# Side-chain swaps in a minibinder against barstar

The target was a barstar from Bacteroidota, a member of the protein family known for inhibiting the ribonuclease barnase.

Target sequence: MEKQITIDGNRITSITSFYEEINRVFMTGEDWQLGNSLDAFNDLLYGGFGAIKSDEPVTLLWHNMDKSRQALGHAATRQYYEEKLLPESPFNKEHFREKLDELDRGEGQTYFDILLEIIADHPNIRLRPADE

The starting design was an 81-residue minibinder: MSPKDLFLSIAEKYNAKYYEKGDFIIVLLSYKKGGKIHEQRLLYNKKNDRASSQYRTYDDDDDDDEDTEEAVLIVYLFEDY

Predicted starting complex, target first:
Amino acid sequence: MEKQITIDGNRITSITSFYEEINRVFMTGEDWQLGNSLDAFNDLLYGGFGAIKSDEPVTLLWHNMDKSRQALGHAATRQYYEEKLLPESPFNKEHFREKLDELDRGEGQTYFDILLEIIADHPNIRLRPADE
Amino acid sequence: MSPKDLFLSIAEKYNAKYYEKGDFIIVLLSYKKGGKIHEQRLLYNKKNDRASSQYRTYDDDDDDDEDTEEAVLIVYLFEDY
Repeated sequence: MEKQITIDGNRITSITSFYEEINRVFMTGEDWQLGNSLDAFNDLLYGGFGAIKSDEPVTLLWHNMDKSRQALGHAATRQYYEEKLLPESPFNKEHFREKLDELDRGEGQTYFDILLEIIADHPNIRLRPADE
Repeated sequence: MSPKDLFLSIAEKYNAKYYEKGDFIIVLLSYKKGGKIHEQRLLYNKKNDRASSQYRTYDDDDDDDEDTEEAVLIVYLFEDY
């Protein structure tokens, strides 16, 4: 029997609230909170902690996925890269300058696009949008 | 410094115990501050050479100890996508 995990897109209005929803749904059985990073989300989908056992088949049902796409769209993504570029930021500024420039040219991925790419890299995970 | 080298240097610096679980190497770090225990768990992913962190904070029931200043400050080790 394939496990189904539901992401409530109605709760997602920002990158921060996306990780709040991810922690709510996937980390309930853990004493730990997942860090707010794409690498942390990727690790979650490999499984072995949280709601997903290592490599188990899972259906991700994403309610109101279009709202999440909008909330994690161009504006949110631009702000995300701008935060990486702050002077005190420890991140690779050349890399994130390139990402910001790509986004401004209309050639880059939104944060939501990156999440979809991460999900697609995990063949054990089936993503299903839902209108609610 | 490679992500794996950074991960191992953190474990070595803090003489931290670590263990493997599936495709992850996990290091547990902790410190006490303000009557709370702060814990961070670093996960090195052997499949992609990247790392992430998880965290928790809870009250310290034994509040007769001084704060420990060995800050196990945990910064995300890697650039996001």

The site included a short target strand (W32, Q33, L34), a helix bearing the acidic D39 and D43, and neighboring loops. The binder's fourth strand paired with the target backbone at Q33 and G35, while its second and third strands supplied further side chains. Every structure, gain and loss described here was a computational estimate, not a measurement.

Each candidate carried two swaps in the binder and was compared with the best design so far, initially the starting design.

## R to F at position 41, Y to L at position 76

Binder R41, in the third strand, formed a salt bridge with target E30 and lay against W32. Helical Y76 had no steady target contact. Computed binding went down sharply, leaving no reliable pose. Phenylalanine cannot pair with an acid, which may have mattered, but the two swaps could not be separated.

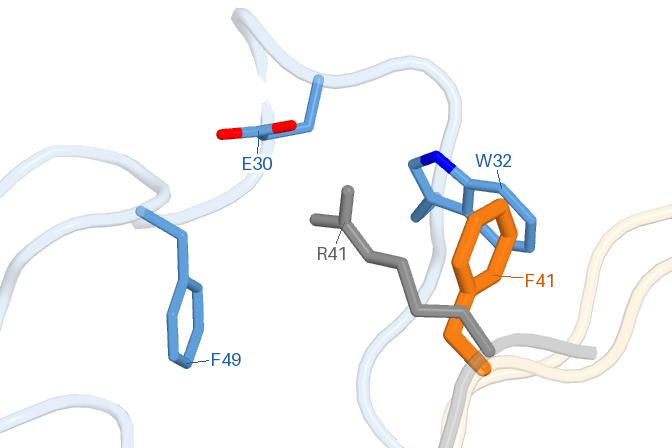
R to F at position 41 near target E30, W32 and F49, with the old side chain gray, the new one orange and target residues blue. Throughout, dashed lines are the polar contacts of just the one model drawn; the description keeps to bonds found in a majority of the models.

## L to G at position 28, R to Y at position 50

In the binder's second strand, L28 rested on target W32; in the fourth, R50 formed a salt bridge with target D39. This candidate was a far poorer predicted binder and could not be placed with confidence. Glycine removed a hydrophobic side chain and tends to destabilize strands, while tyrosine removed a complementary charge.

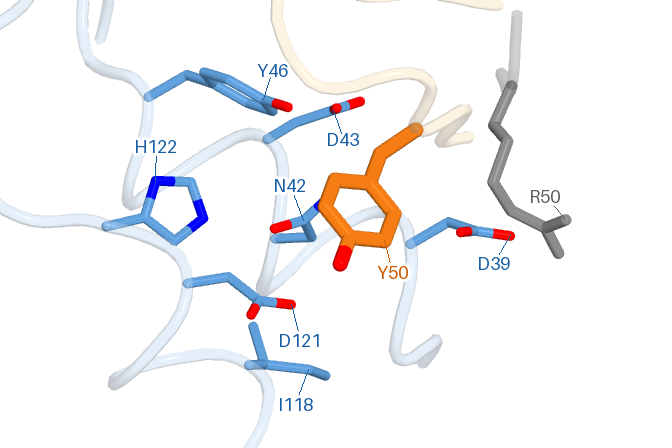
R to Y at position 50 near target D39, N42, D43 and Y46.

## F to N at position 78, E to I at position 79

Both binder loop residues grazed target D39, and E79 also brushed F91 and F96. The swaps were computed to be unfavorable. The new residues still only grazed D39. Binder D23 and F24 gained contacts with target Y46, but N45 lost its hydrogen bond to target D43 and R50 its packing on D39, suggesting an indirect cost at the acidic helix.

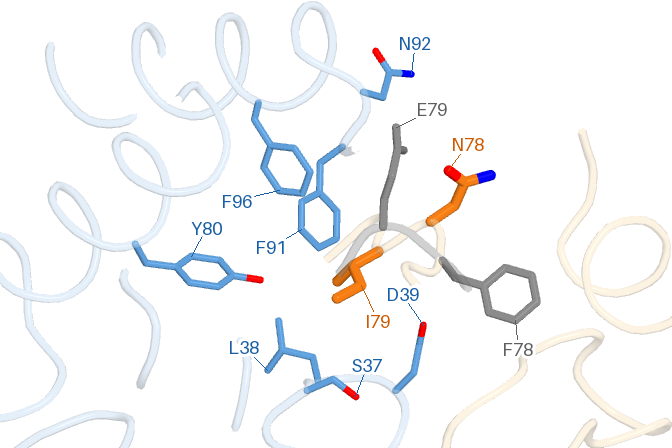
F to N at position 78 and E to I at position 79 near target D39, F91 and F96.

## R to K at position 41, A to D at position 51

Binder R41 engaged target E30 and W32, while A51, in the fourth strand, had only marginal contact with target D39. Predicted affinity fell steeply, and no dependable complex emerged. Lysine kept the charge but lacked arginine's flat guanidinium group, and the new aspartate may have been repelled by D39.

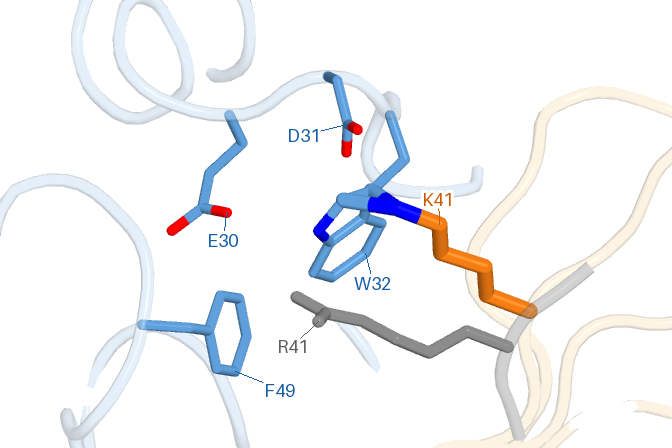
R to K at position 41 near target E30, D31, W32 and F49.

## E to K at position 39, T to K at position 57

Binder E39, in the third strand, leaned on target W32, and loop residue T57 had no consistent partner. The candidate outperformed in silico and became the best design so far, so both lysines were carried forward.

Binder K39 kept the W32 contact. K57 hydrogen-bonded to the target backbone at M27 and E30, paired its own backbone with D31, and packed along D31, W32 and Q33. Lysine's reach and positive charge plausibly suited this acidic loop, although the charge reversal at position 39 may also have contributed.

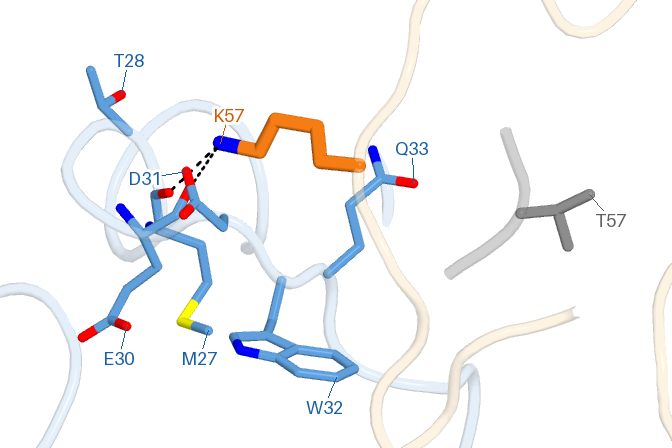
T to K at position 57 near target M27, E30, D31, W32 and Q33.

## Q to A at position 54, K to I at position 57

Binder Q54, in the fourth strand, lay across target W32, Q33 and L34, and K57 held the preceding target loop. The pair underperformed badly in silico, with no trustworthy pose. Alanine offered little packing surface and isoleucine no side-chain hydrogen-bond donor, so both contacts probably suffered.

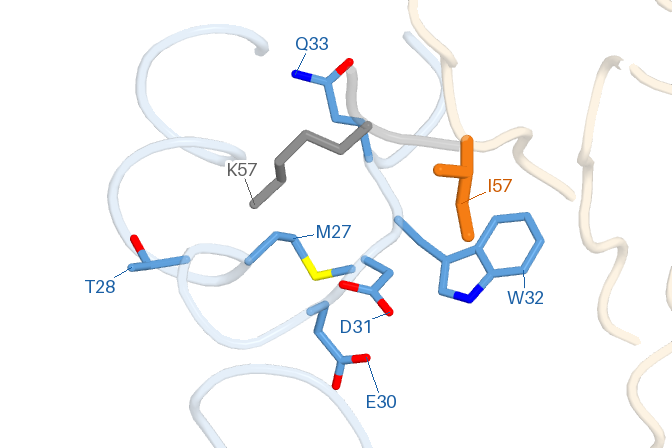
K to I at position 57 near target M27, E30, D31 and W32.

## R to V at position 41, E to S at position 79

Binder R41 was paired with target E30 beside W32. In the best design so far, E79 hydrogen-bonded to target Y80 and packed on F91. These swaps were computed to be strongly unfavorable.

V41 still touched W32, and S79 merely skimmed target D39. Binder K21 took over the E30 salt bridge, but R50 and S52 lost their hold on D39. Those losses may have outweighed the new contacts.

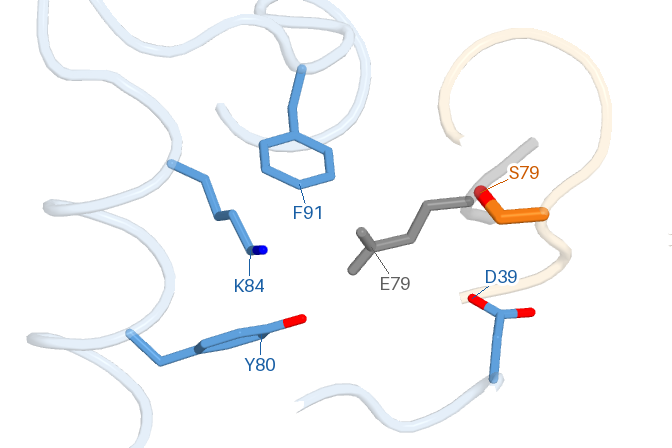
E to S at position 79 near target D39, Y80, K84 and F91.

## R to I at position 41, Y to F at position 81

Binder R41 contacted target E30 and W32, while the terminal Y81 sat against target L38, D39, I114 and I118. Computed binding dropped heavily and the pose became uncertain. Position 81 lost only a hydroxyl, whereas position 41 lost length and charge. Every candidate replacing R41 had fared poorly, which cast suspicion on that swap without isolating it.

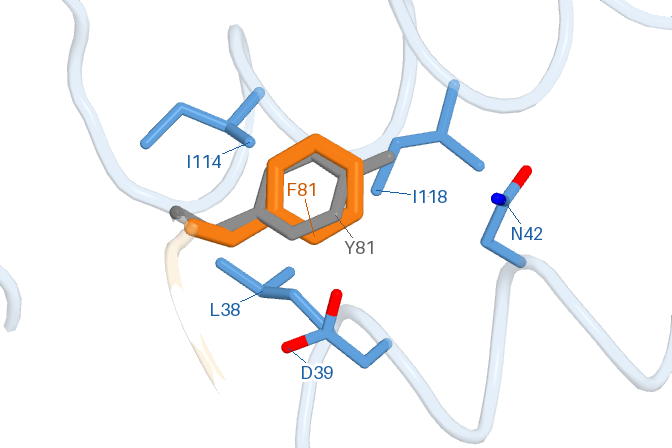
Y to F at position 81 near target L38, D39, N42, I114 and I118.

## Q to K at position 54, E to K at position 79

Binder Q54 covered the target strand, and E79 met target Y80 and F91. The result was a much poorer predicted binder with no credible placement. Extra positive charge was thus no general remedy on this acidic target. Lysine may have fitted poorly against the uncharged W32, Q33 and L34.

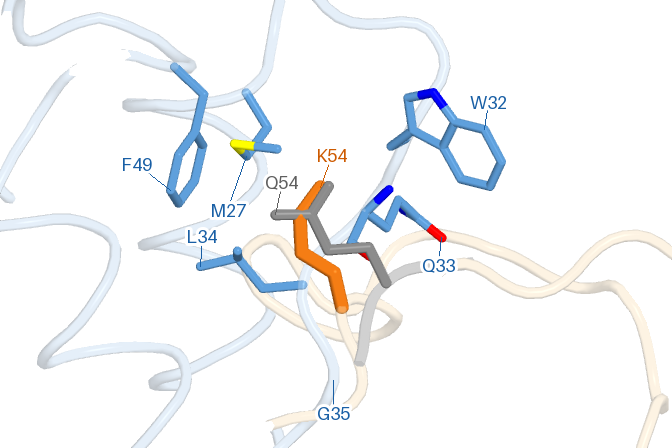
Q to K at position 54 near target W32, Q33, L34 and F49.

## F to H at position 24, K to Y at position 57

Binder F24, in the second strand, packed against target D43 and F49, and K57 bonded to the backbone of target M27 and E30. Predicted affinity fell a long way, and the binding mode was unresolved. Histidine was a more polar partner for F49, and a rigid tyrosine probably could not reproduce lysine's backbone contacts.

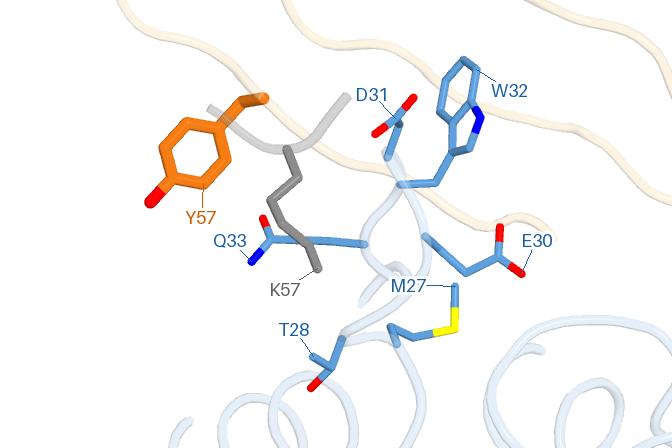
K to Y at position 57 near target M27, E30, D31 and W32.

## L to Y at position 43, Y to F at position 55

Binder L43, in the third strand, touched target F49. Y55, in the fourth, paired its backbone with target Q33 and lay over G35. In silico, this candidate underperformed by a wide margin and lacked a convincing pose. Removing a hydroxyl should spare backbone pairing, so crowding of F49 by the larger Y43 seemed the likelier cause.

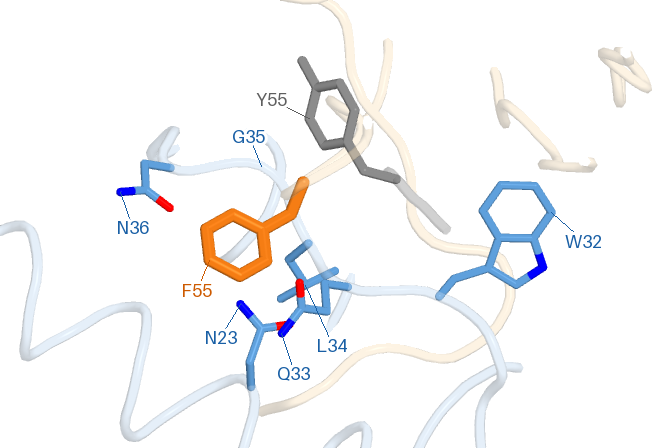
Y to F at position 55 near target W32, Q33, L34 and G35.

## N to S at position 45, K to Q at position 47

Binder N45, in the third strand, hydrogen-bonded to target D43, and both it and loop residue K47 rested on target Y46. The combination was computed to be highly unfavorable, with no clear pose. Serine may have been too short to reach D43, and glutamine removed a positive charge near the acidic helix.

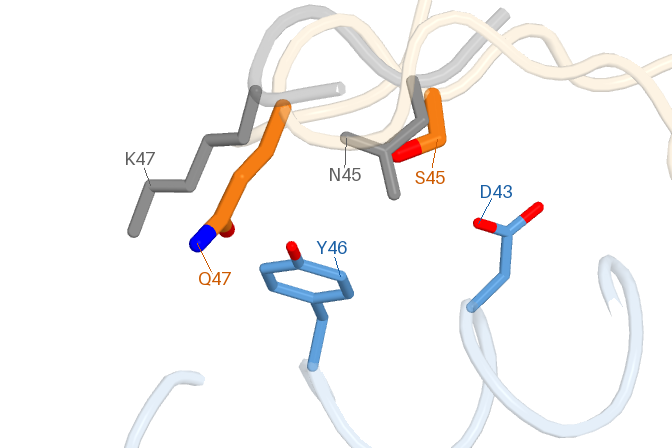
N to S at position 45 and K to Q at position 47 near target D43 and Y46.

## Y to S at position 55, K to Y at position 57

Binder Y55 adjoined target Q33 and G35, while K57 gripped the loop around target E30. Computed binding went far down, and the complex could not be modelled reliably. Serine took away the ring over G35 and is a weaker strand former, while tyrosine again displaced lysine's flexible hydrogen-bond donor.

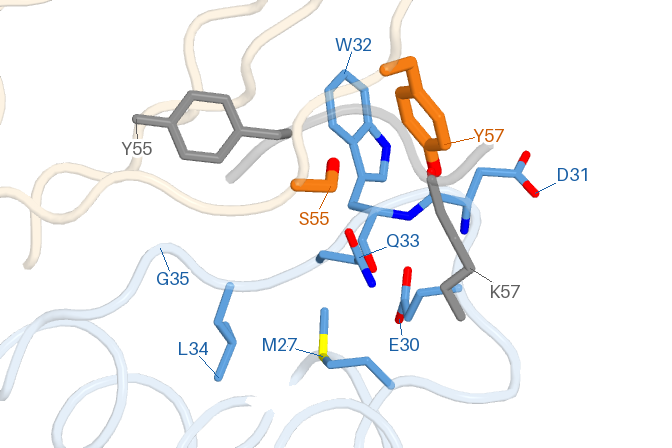
Y to S at position 55 and K to Y at position 57 near target E30, D31, Q33 and G35.

## L to A at position 43, Y to V at position 81

Binder L43 met target F49, and Y81 covered target L38, D39, I114 and I118. This was a much weaker predicted binder, without a well-supported pose. Both swaps shrank side chains at hydrophobic contacts, probably leaving gaps.

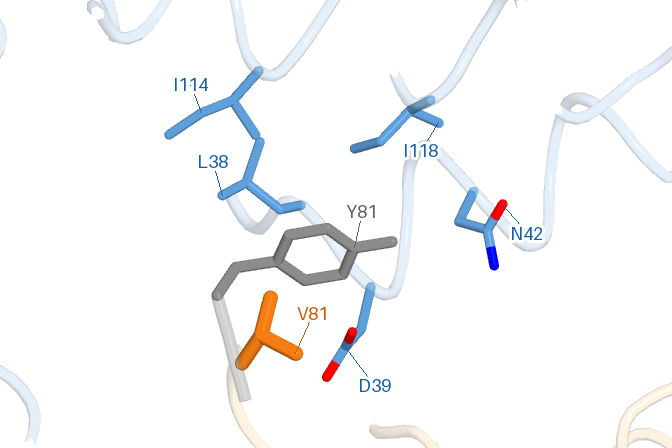
Y to V at position 81 near target L38, D39, I114 and I118.

## Q to E at position 54, K to R at position 57

Binder Q54 spanned target W32 to L34, with K57 on the adjacent target loop. Predicted affinity fell greatly, and no firm pose remained. Glutamate kept glutamine's shape but brought negative charge to an acidic target. Arginine kept lysine's charge, yet its broader tip may not have suited the backbone contacts.

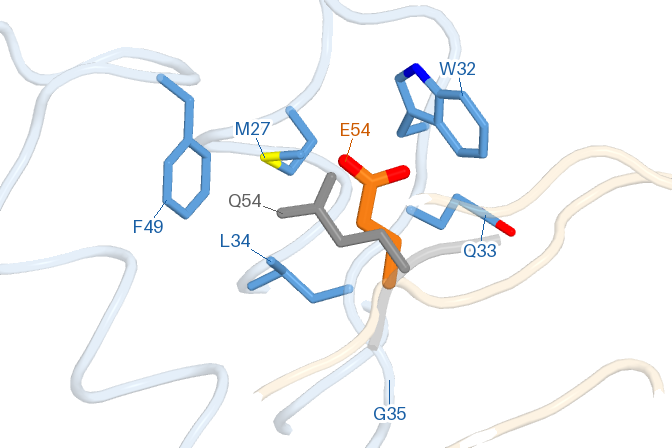
Q to E at position 54 near target W32, Q33, L34 and F49.

## Y to F at position 55, Y to A at position 76

Binder Y55 paired with target Q33 and packed on G35, and Y76, in the second helix, by now touched target F91. Computed binding went up, and both swaps were kept in the new best design so far.

F55 preserved its predecessor's contacts, and A76 packed on both P90 and F91. Binder V72 gained target F91, D80 gained F96, and Y81 hydrogen-bonded to N42, although R41 lost its E30 salt bridge. The small alanine may have let the helix settle against the target loop. That F55 was tolerated here also pointed to Y43 as the problem in their earlier pairing.

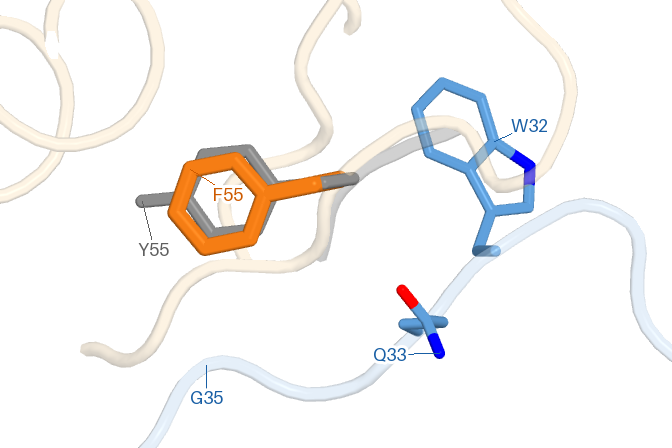
Y to F at position 55 near target W32, Q33 and G35.

## D to E at position 59, L to K at position 73

Binder loop residue D59 had no lasting target contact, whereas helical L73 rested on target P90. The candidate markedly underperformed in silico.

E59 remained unengaged and K73 still touched P90. Binder D23 and E79 gained hydrogen bonds, but E79 also approached the like-charged target D39. Meanwhile N45 lost its bond to target D43, R50 its packing on D39, and K57 a backbone bond to T28. Lysine may have suited the nonpolar proline poorly, though the local contacts did not explain such distant changes.

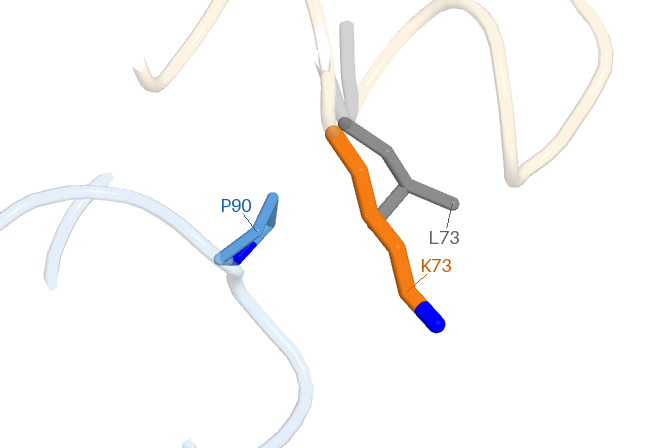
L to K at position 73 near target P90.

## V to L at position 72, E to S at position 79

Binder V72, in the second helix, packed on target P90 and F91, while E79 now only grazed target D39. Predicted affinity fell, and neither swap was kept.

L72 retained both contacts and S79 touched F91. Binder D80 moved away from target D39, but it also lost F96, and Y81 lost its hydrogen bond to N42. Either swap could have shifted the binder's tail.

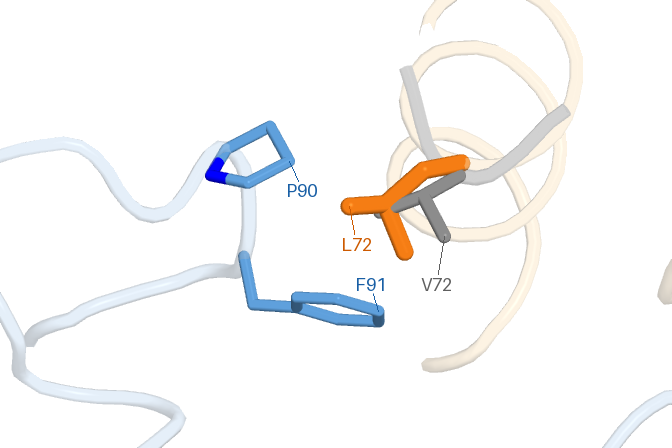
V to L at position 72 near target P90 and F91.

## The final design

The best design overall carried E to K at position 39, Y to F at position 55, T to K at position 57 and Y to A at position 76. It was a far better predicted binder than the start, with a confidently modelled interface.

Final sequence: MSPKDLFLSIAEKYNAKYYEKGDFIIVLLSYKKGGKIHKQRLLYNKKNDRASSQFRKYDDDDDDDEDTEEAVLIVALFEDY

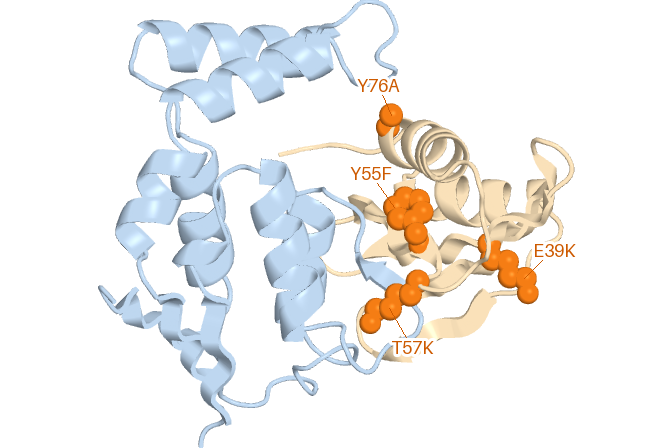
The final complex, with the target pale blue, the binder pale orange and side chains differing from the start as orange spheres.

## What the target wanted from a binder

Because swaps came in pairs, single-position preferences remained inferences. The predictions favored backbone pairing from binder S53, F55 and K57 to target G35, Q33 and D31, with neutral Q54 across the target strand and lysine at position 57 reaching the loop backbone. Long, basic K39, R41 and R56 lay against target W32, and R41 seemed to matter even though its salt bridge was dispensable.

At the acidic helix, the predictions favored a positive charge and hydrogen-bond donors: binder R50 for target D39, and N45 and S52 for D43, with K47 against Y46. Elsewhere they favored closely fitting nonpolar groups: binder F24 and L43 on target F49; V72, L73 and A76 on the P90–F91 loop; and Y81 on L38, I114 and I118, with a hydrogen bond to N42.

The predictions argued against replacing binder R41, Q54 or K57, even with similar residues, and against resizing L43, adding acids near the target's acids, or putting a charge against P90. New contacts did not appear to compensate for loosening the hold on target D39 and D43.